# Antibody recognition of a DUF5659 domain-containing protein

The target is a DUF5659 domain-containing protein from the Patescibacteria group.

Target sequence: MIKAEQTKLYETTDLALISVILLFSPDSLEVVNRENSHRVVFGFKKSDKLDKLVNRFWSRKLKIEPRAFFDGIKTAKARIYSEN

Starting antibody Fv, numbered sequentially along each chain: VH: EVQLVQSGAEVKKPGESLKISCKGSGYTITDYEIGWVRQMPGKGLEWMGDIDLGNSKAYYSEKFKVQVTISADKSISTAYLQWSSLKASDTAMYYCAREALGYTYYYDYWGQGTLVTVSS VL: DIVMTQTPLSLSVTPGQPASISCRSSQSHTAAIAELSLHWYLQKPGQSPQLLIYEVSKRFEGVPDRFSGSGSGTDFTLKISRVEAEDVGVYYCMQDQLFQLTFGQGTKVEIK

Computed backbone of the complex, before any changes:
Amino acid sequence: MIKAEQTKLYETTDLALISVILLFSPDSLEVVNRENSHRVVFGFKKSDKLDKLVNRFWSRKLKIEPRAFFDGIKTAKARIYSEN
Amino acid sequence: EVQLVQSGAEVKKPGESLKISCKGSGYTITDYEIGWVRQMPGKGLEWMGDIDLGNSKAYYSEKFKVQVTISADKSISTAYLQWSSLKASDTAMYYCAREALGYTYYYDYWGQGTLVTVSS
Amino acid sequence: DIVMTQTPLSLSVTPGQPASISCRSSQSHTAAIAELSLHWYLQKPGQSPQLLIYEVSKRFEGVPDRFSGSGSGTDFTLKISRVEAEDVGVYYCMQDQLFQLTFGQGTKVEIK
Repeated sequence: MIKAEQTKLYETTDLALISVILLFSPDSLEVVNRENSHRVVFGFKKSDKLDKLVNRFWSRKLKIEPRAFFDGIKTAKARIYSEN
Repeated sequence: EVQLVQSGAEVKKPGESLKISCKGSGYTITDYEIGWVRQMPGKGLEWMGDIDLGNSKAYYSEKFKVQVTISADKSISTAYLQWSSLKASDTAMYYCAREALGYTYYYDYWGQGTLVTVSS
Repeated sequence: DIVMTQTPLSLSVTPGQPASISCRSSQSHTAAIAELSLHWYLQKPGQSPQLLIYEVSKRFEGVPDRFSGSGSGTDFTLKISRVEAEDVGVYYCMQDQLFQLTFGQGTKVEIK
């Protein structure tokens, strides 16, 4: 039971990917793990929608307006460097 | 010129399997995704899913993800829509469409449609 | 799930008069890109759908300039400045937010 809940997270430390997930699916963020201060890990709730986003990102078929992406980067960096 | 050519109309009985095709030409197929859209008689358009021809990854509408299989054979520039067991409610026109390369996700070119009739 | 609601569902227009079709999303998208994620298609009688307007306001190649799109947030509009006989058919909006493509129910445009 407990391990089934933990396997429902997609975890990443990639700033660009975190930025686009926060832009397209901000409500999927479940946890920001700062236990290692040199490597902040973002955990997102798994879903078919997130899987589609991640696949398009890695296959270089994700489409995004450039200013929107820049705003996504700012949001991700704020989360990385924030104590909250 | 970009063209999507679909397989011909089908008349089937409930419980039979079916695989219909959509062949693209005039462009580099592995750069694009192909979507499938259902139109029931007298009804509007419903997105069923799409497939990335570069990596063969298919994505489904929640409504259709257990009802159909979307696949591709990139060696012949073809996407497929497949049923393992047809129902009378599968009677519809089925379109394939190419996803454009703009900033967002929309279909720029459409196939001519494949009419599927499922009746006893 | 996002529902796209078109109004009116049917429109009868005198040739040469303007027409306007509304499309509303049931949800505000939480991402900044939602304002570009709305597209319009025309399905003429007996034909496949064809792209008319993409990314809210951009006309696809070959589409006459009497067609225009606008809108933001949850509310979008397609306008035809002067309806012609060749414009008859069913108009659909489509959204692509949240990587789930959703069509509106369609607006049938007829000439009276």

All structures here are computational predictions, and every effect is calculated from the modelled interface rather than measured.

## Heavy-chain acids and CDR-H3

The first mutant carries heavy D52T in CDR-H2, where the aspartate lies against target K61 and forms a salt bridge with it. Predicted affinity decreases, and the starting design remains the baseline. The mutant cannot be placed reliably on the target. Threonine can form hydrogen bonds but has no charge, so the likely cost is the lost pairing with the lysine.

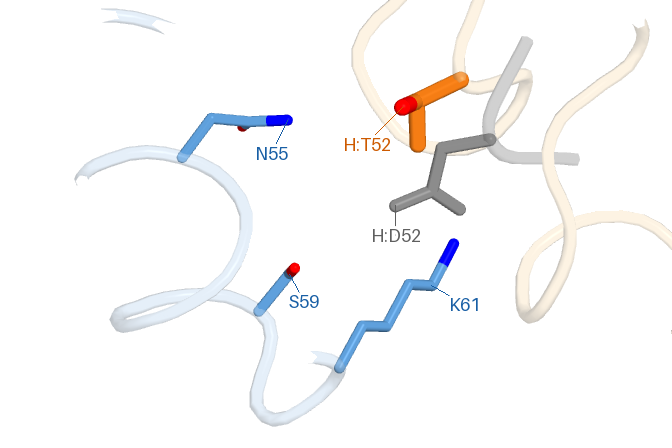
Heavy D52T beside target N55, S59 and K61, with the old side chain in gray, the new one in orange and target residues in blue. Here and below, any dashes link polar atoms that lie close in one sampled model; the text counts only contacts that most of the models share.

Heavy D50A and heavy E99T come together. Heavy D50, in CDR-H2, only grazes target K52 and R56, while heavy E99, in CDR-H3, forms a salt bridge with target R56. Predicted binding is weaker, and no dependable bound structure emerges. Removing acids probably leaves this basic patch less well compensated, although the cost cannot be divided between the edits.

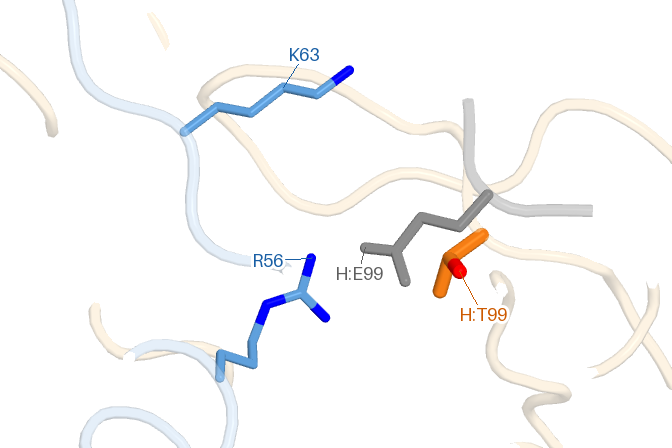
Heavy E99T with target R56 and K63.

The next mutant pairs heavy Y105I in CDR-H3 with light I33L in CDR-L1. The tyrosine rests against target R56 and K63 and hydrogen-bonds to the latter's backbone, while light I33 contacts target F24. Predicted affinity increases, and both edits enter the baseline.

Light L33 still meets target F24, whereas heavy I105 merely brushes target K52. Elsewhere, heavy Y59 gains a hydrogen bond to target D51, and light F99 loses its packing against target F24. These contacts do not readily explain the gain.

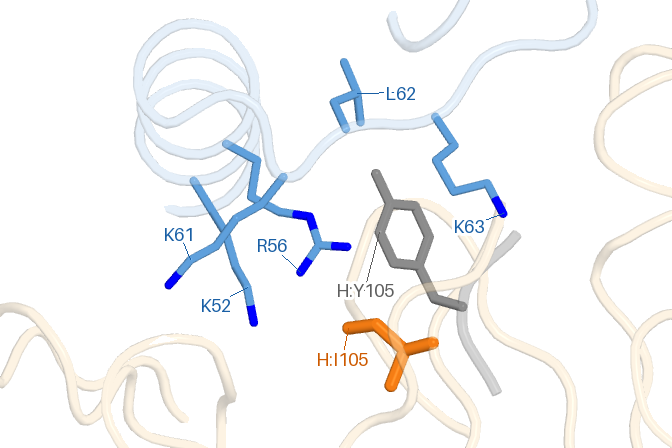
Heavy Y105I among target K52, R56, K61, L62 and K63.

Heavy G102L adds a side chain at a CDR-H3 position in marginal contact with target R56 and K63. The result is a large predicted loss, with no well-defined complex. Glycine needs little room and adopts backbone angles that are difficult for other residues, so leucine may crowd the site or distort the loop.

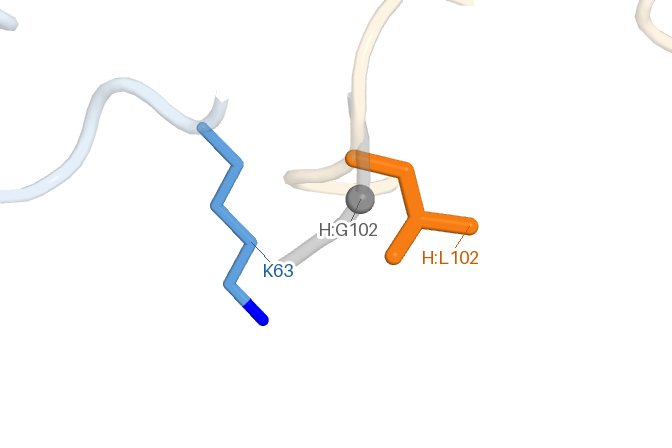
Heavy G102L next to target K63.

## The light-chain loops

Light F99Q in CDR-L3 is combined with heavy T30E in CDR-H1. The phenylalanine packs against target K52, L53 and R56, while the threonine just reaches target K61. Predicted affinity falls sharply, and the binding arrangement becomes uncertain. A phenyl ring suits a surface made of leucine and the hydrocarbon stems of lysine and arginine. Polar glutamine plausibly covers it less well, though the heavy-chain edit may contribute.

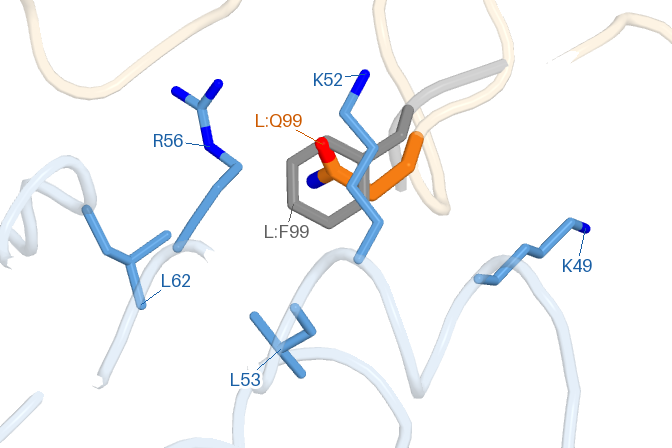
Light F99Q, overlaid on the earlier design's pose, with target K49, K52, L53, R56 and L62.

Light L33S and light Q100V alter residues that lie against target F24 and K49, respectively. The pair is predicted to be damaging. Each new side chain keeps its predecessor's partner, but the hydrogen bond from heavy Y59 to target D51 disappears. Serine may offer the aromatic ring too little nonpolar surface, or valine may be a poorer neighbour for the lysine than glutamine is.

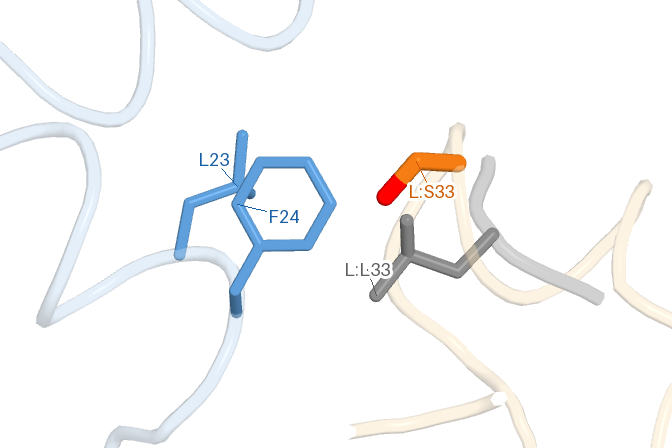
Light L33S beside target L23 and F24.

Another mutant joins heavy Y103I to light F99W. Heavy Y103, in CDR-H3, covers target K63 and I64, and light F99 sits on target K52, L53 and R56. Predicted binding is much weaker, and the model settles on no reliable orientation. Tryptophan may be too bulky for its site, or isoleucine may fail to replace the tyrosine's broad face.

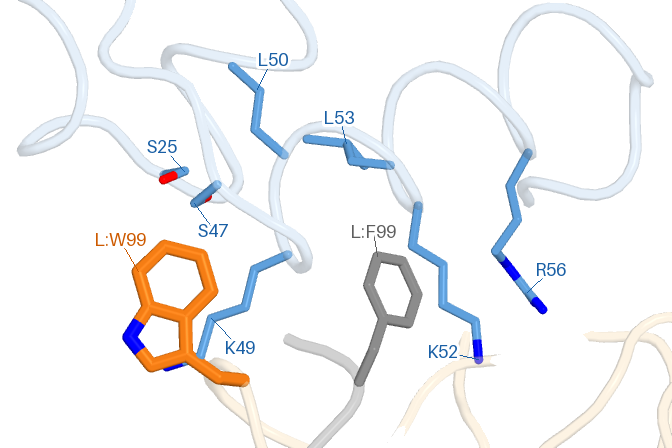
Light F99W, superimposed on the earlier design's pose, with target residues including K49, K52, L53 and R56.

Light F99I, made alone, replaces the same ring over target K52, L53 and R56. Predicted affinity decreases greatly, leaving the baseline unchanged. There is no trustworthy complex to inspect, but here the effect belongs to one position. Hydrophobicity alone appears insufficient, and the reach and flat shape of phenylalanine probably matter.

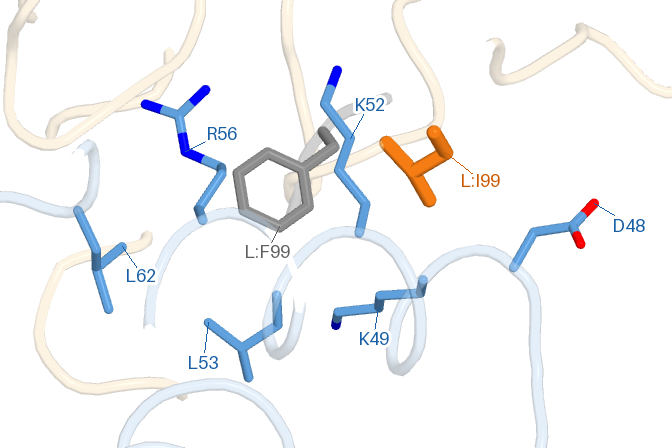
Light F99I with target D48, K49, K52, L53, R56 and L62.

## CDR-H1 and the surface near target K61

Heavy E33D shortens a CDR-H1 acid that forms salt bridges with target K52 and R56. Predicted affinity rises, and the edit is carried forward. The aspartate keeps the bridge to target R56 and exchanges target K52 for K61. Since the charge is the same, the benefit likely comes from placement: a shorter, less flexible side chain may hold the carboxylate more favorably between its basic partners.

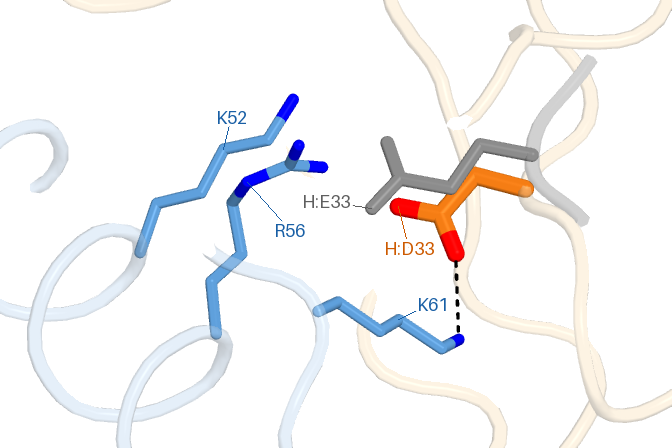
Heavy E33D among target K52, R56 and K61.

Heavy T30D is made together with heavy L101Q in CDR-H3. Both original residues skim target K61, and the leucine also lightly touches target K63. The outcome is a predicted loss, even though heavy D30 makes a backbone hydrogen bond with target K61 and heavy Q101 makes one with target K63. The contacts do not account for this result. One possibility is that the added polar groups pay more to shed water than they recover at the interface.

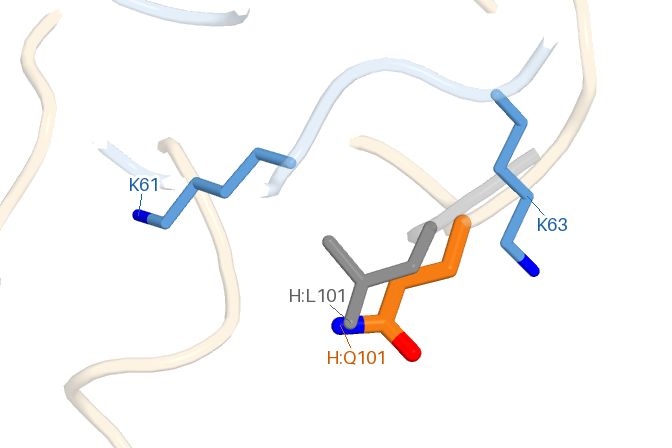
Heavy L101Q near target K61 and K63.

## Around target F24

Light L33I returns the leucine that contacts target F24 to the starting isoleucine. The edit is predicted to be tolerated, with essentially no change, and the baseline keeps leucine. Isoleucine meets the same ring, and heavy L101 gains packing against target K61. Either aliphatic residue seems adequate here. This hints that the earlier paired gain owes more to heavy Y105I, although the background now differs by heavy E33D.

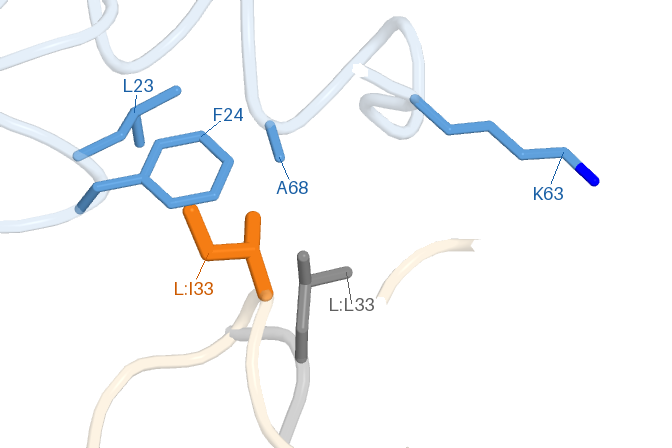
Light L33I with target L23, F24, K63 and A68.

Light L98W in CDR-L3 is paired with heavy D50L. In this baseline, light L98 lies against target F24 and K49, and heavy D50 forms a salt bridge with target K52. Together the edits are predicted to be severely damaging.

Heavy L50 touches target K52 but cannot balance its charge, and light W98 retains target F24 while losing target K49. Neighbours take up these partners, as heavy D33 bridges to target K52 and light F99 reaches target K49. That rearrangement apparently fails to offset the missing acid, the bulkier ring, or both.

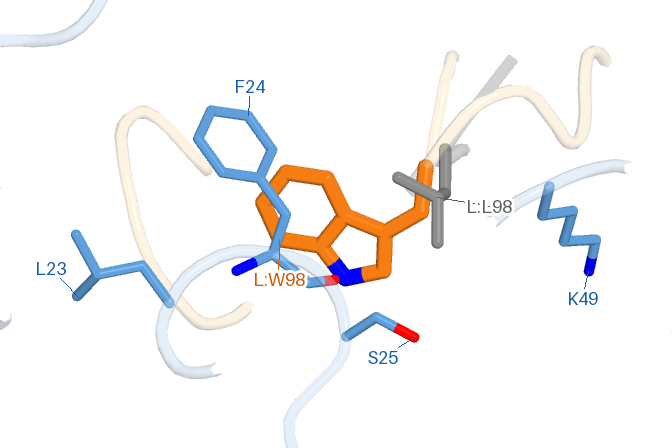
Light L98W beside target L23, F24, S25 and K49.

Light T30F changes a CDR-L1 residue with no persistent target contact, and the accompanying light F99Y adds a hydroxyl to the ring on target K52, L53 and R56. Predicted affinity falls steeply. Light F30 finds no lasting partner, while light Y99 keeps the old contacts and adds target F24. Heavy Y59 loses its hydrogen bond to target D51. Such modest changes leave the size of the loss unexplained, though partial burial of the hydroxyl or a disturbance of CDR-L1 could contribute.

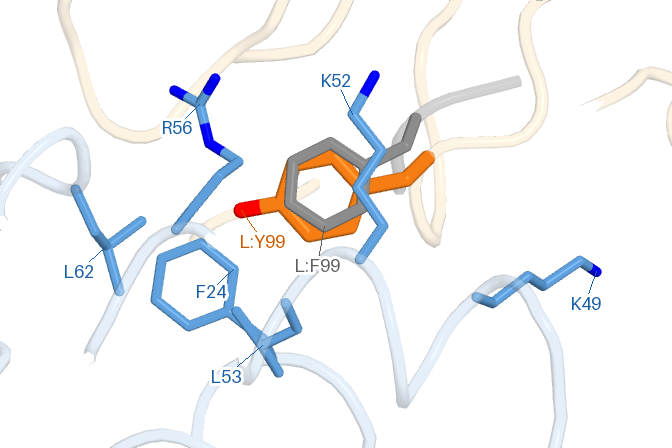
Light F99Y among target F24, K49, K52, L53, R56 and L62.

## Charge pairs along the target helix

Heavy K57N removes a CDR-H2 lysine that forms a salt bridge with target D51. Predicted binding is weaker. The asparagine hydrogen-bonds to target N55 instead. Heavy Y59 gives up its hydrogen bond to target D51 and gains packing against target N55, while heavy E99 acquires a salt bridge with target K52. The likely cost is that the carboxylate of target D51 loses polar partners, which the new contacts do not make up for.

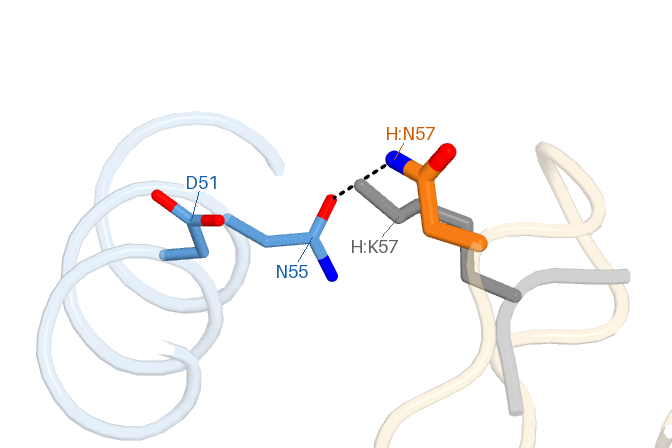
Heavy K57N with target D51 and N55.

Heavy D33N converts the acid that bridges target R56 and K61 into an amide of nearly the same size. A large predicted loss follows. The asparagine hydrogen-bonds to target K61, but the salt bridges are gone. Added packing of heavy D52 on target K61, heavy I105 on target R56 and light F99 on target F24 does not compensate. Taken with the glutamate variant, this suggests that negative charge is the main requirement here and that length refines the fit.

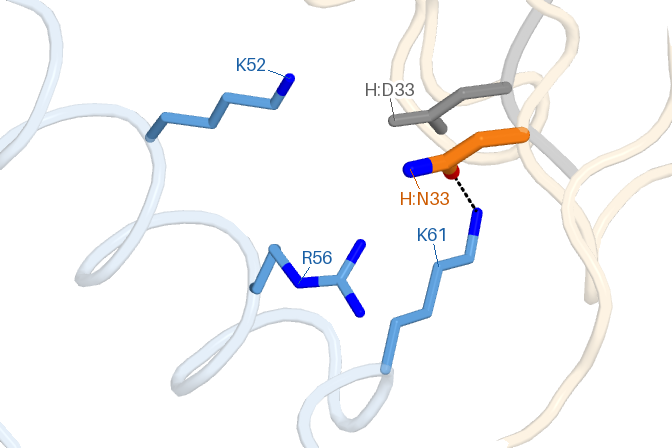
Heavy D33N beside target K52, R56 and K61.

Heavy E99W puts an indole ring in place of the CDR-H3 carboxylate paired with target R56. Predicted affinity decreases markedly, and the antibody's position on the target is unresolved. Tryptophan can stack on arginine, but that seems no substitute for the salt bridge here. The earlier mutant containing heavy E99T is also consistent with a need for the acid, and bulk may add to the penalty.

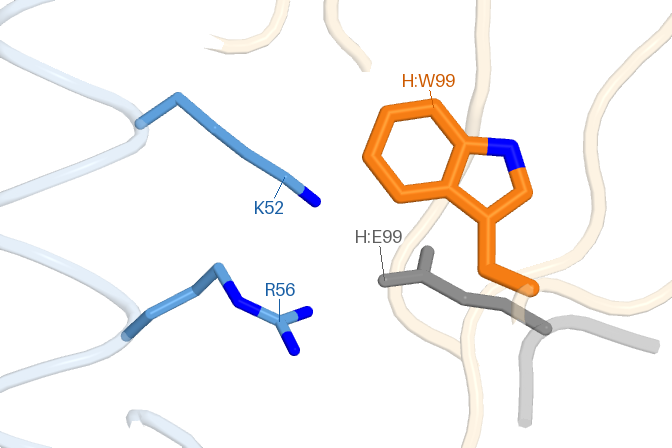
Heavy E99W with target K52 and R56.

## Heavy position 105 and the light-chain surface

Heavy I105Y restores the starting tyrosine, and light A32Y enlarges a residue in CDR-L1. The isoleucine makes only glancing contact with target K52 and R56, and the alanine has no consistent partner. The combination is predicted to be advantageous and becomes the baseline.

Heavy Y105 now lies against target K52 and R56. Light Y32 nestles among target L23, F24, I64 and A68 and hydrogen-bonds to the backbone of target E65, while its own backbone pairs with that of target L23. Heavy L101 gains packing against target K61, as does light L98 against target S25, and light F99 adds a backbone hydrogen bond with target K52. In exchange, target D51 loses its salt bridge to heavy K57 and its hydrogen bond to heavy Y59, and light L33 leaves target F24.

Tyrosine suits a nonpolar patch bordered by exposed backbone, because its ring can be buried while its hydroxyl finds a partner. That is a plausible source of the gain, but neither edit is tested alone.

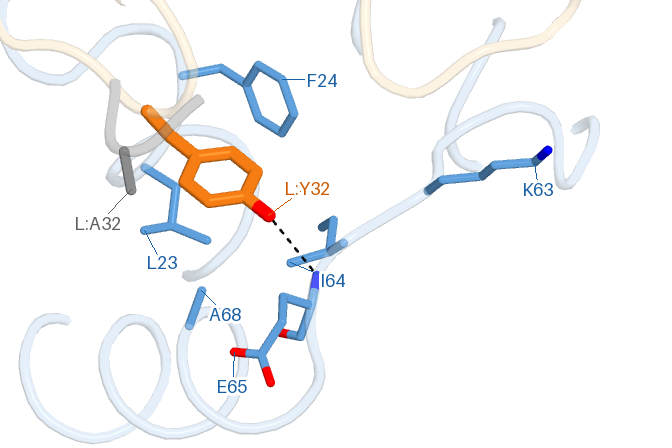
Light A32Y among target L23, F24, K63, I64, E65 and A68.

Heavy Y105P and light F99I each remove a ring that rests on target K52 and R56. Light F99 also contacts target L53 and has the backbone hydrogen bond with target K52. Predicted affinity falls, and neither edit is kept.

Heavy P105 scarcely reaches target R56, and light I99 sits against target D48 and K49 instead. Light L98 gains a backbone hydrogen bond with target K52 but leaves target F24. The salt bridge from heavy D33 to target R56 also disappears, as does the backbone hydrogen bond between heavy L101 and target K63. Changes this widespread suggest a shifted interface, whether from the missing rings or from proline's constraint on the loop.

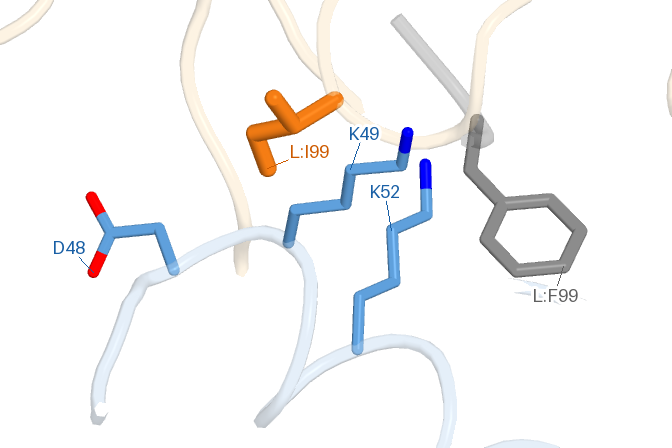
Light F99I, with the old binder overlaid on the new pose, near target D48, K49 and K52.

## The interface as a whole

The best design of the series carries heavy E33D, light A32Y and light I33L, with heavy position 105 back at tyrosine. Its predicted binding is much stronger than that of the start, and its interface is modelled with moderate confidence.

Final sequence: VH: EVQLVQSGAEVKKPGESLKISCKGSGYTITDYDIGWVRQMPGKGLEWMGDIDLGNSKAYYSEKFKVQVTISADKSISTAYLQWSSLKASDTAMYYCAREALGYTYYYDYWGQGTLVTVSS VL: DIVMTQTPLSLSVTPGQPASISCRSSQSHTAYLAELSLHWYLQKPGQSPQLLIYEVSKRFEGVPDRFSGSGSGTDFTLKISRVEAEDVGVYYCMQDQLFQLTFGQGTKVEIK

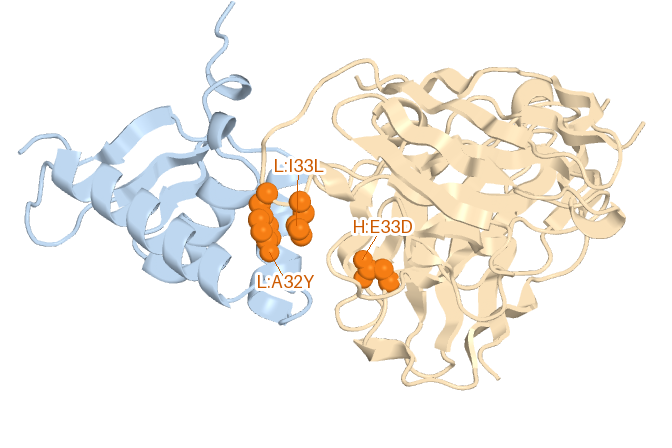
The whole final complex, with the target in pale blue, the binder in pale orange and side chains that differ from the start as orange spheres.

The predictions favor an acidic heavy-chain surface opposite the target's basic residues. Heavy D33 pairs with target R56 and K61, heavy D50 with target K52, heavy D52 with target K61, and heavy E99 with target R56. At heavy position 33, aspartate is preferred to glutamate and strongly preferred to asparagine. Lysine is favored over asparagine at heavy position 57, although its salt bridge is absent from the final model.

The predictions also favor well-fitted rings beside these charges. The clearest case is phenylalanine at light position 99, over target K52, L53 and R56. Light Y32 on the nonpolar patch around target F24, heavy Y103 on target K63 and I64, and heavy Y105 on target K52 and R56 are supported only by paired edits, and the evidence for heavy Y105 is mixed. Light position 33 accepts leucine or isoleucine.

On this computed evidence, the changes to avoid are neutralizing these heavy-chain acids, putting a bulky residue such as leucine at heavy G102, and replacing light F99, even with another hydrophobic side chain.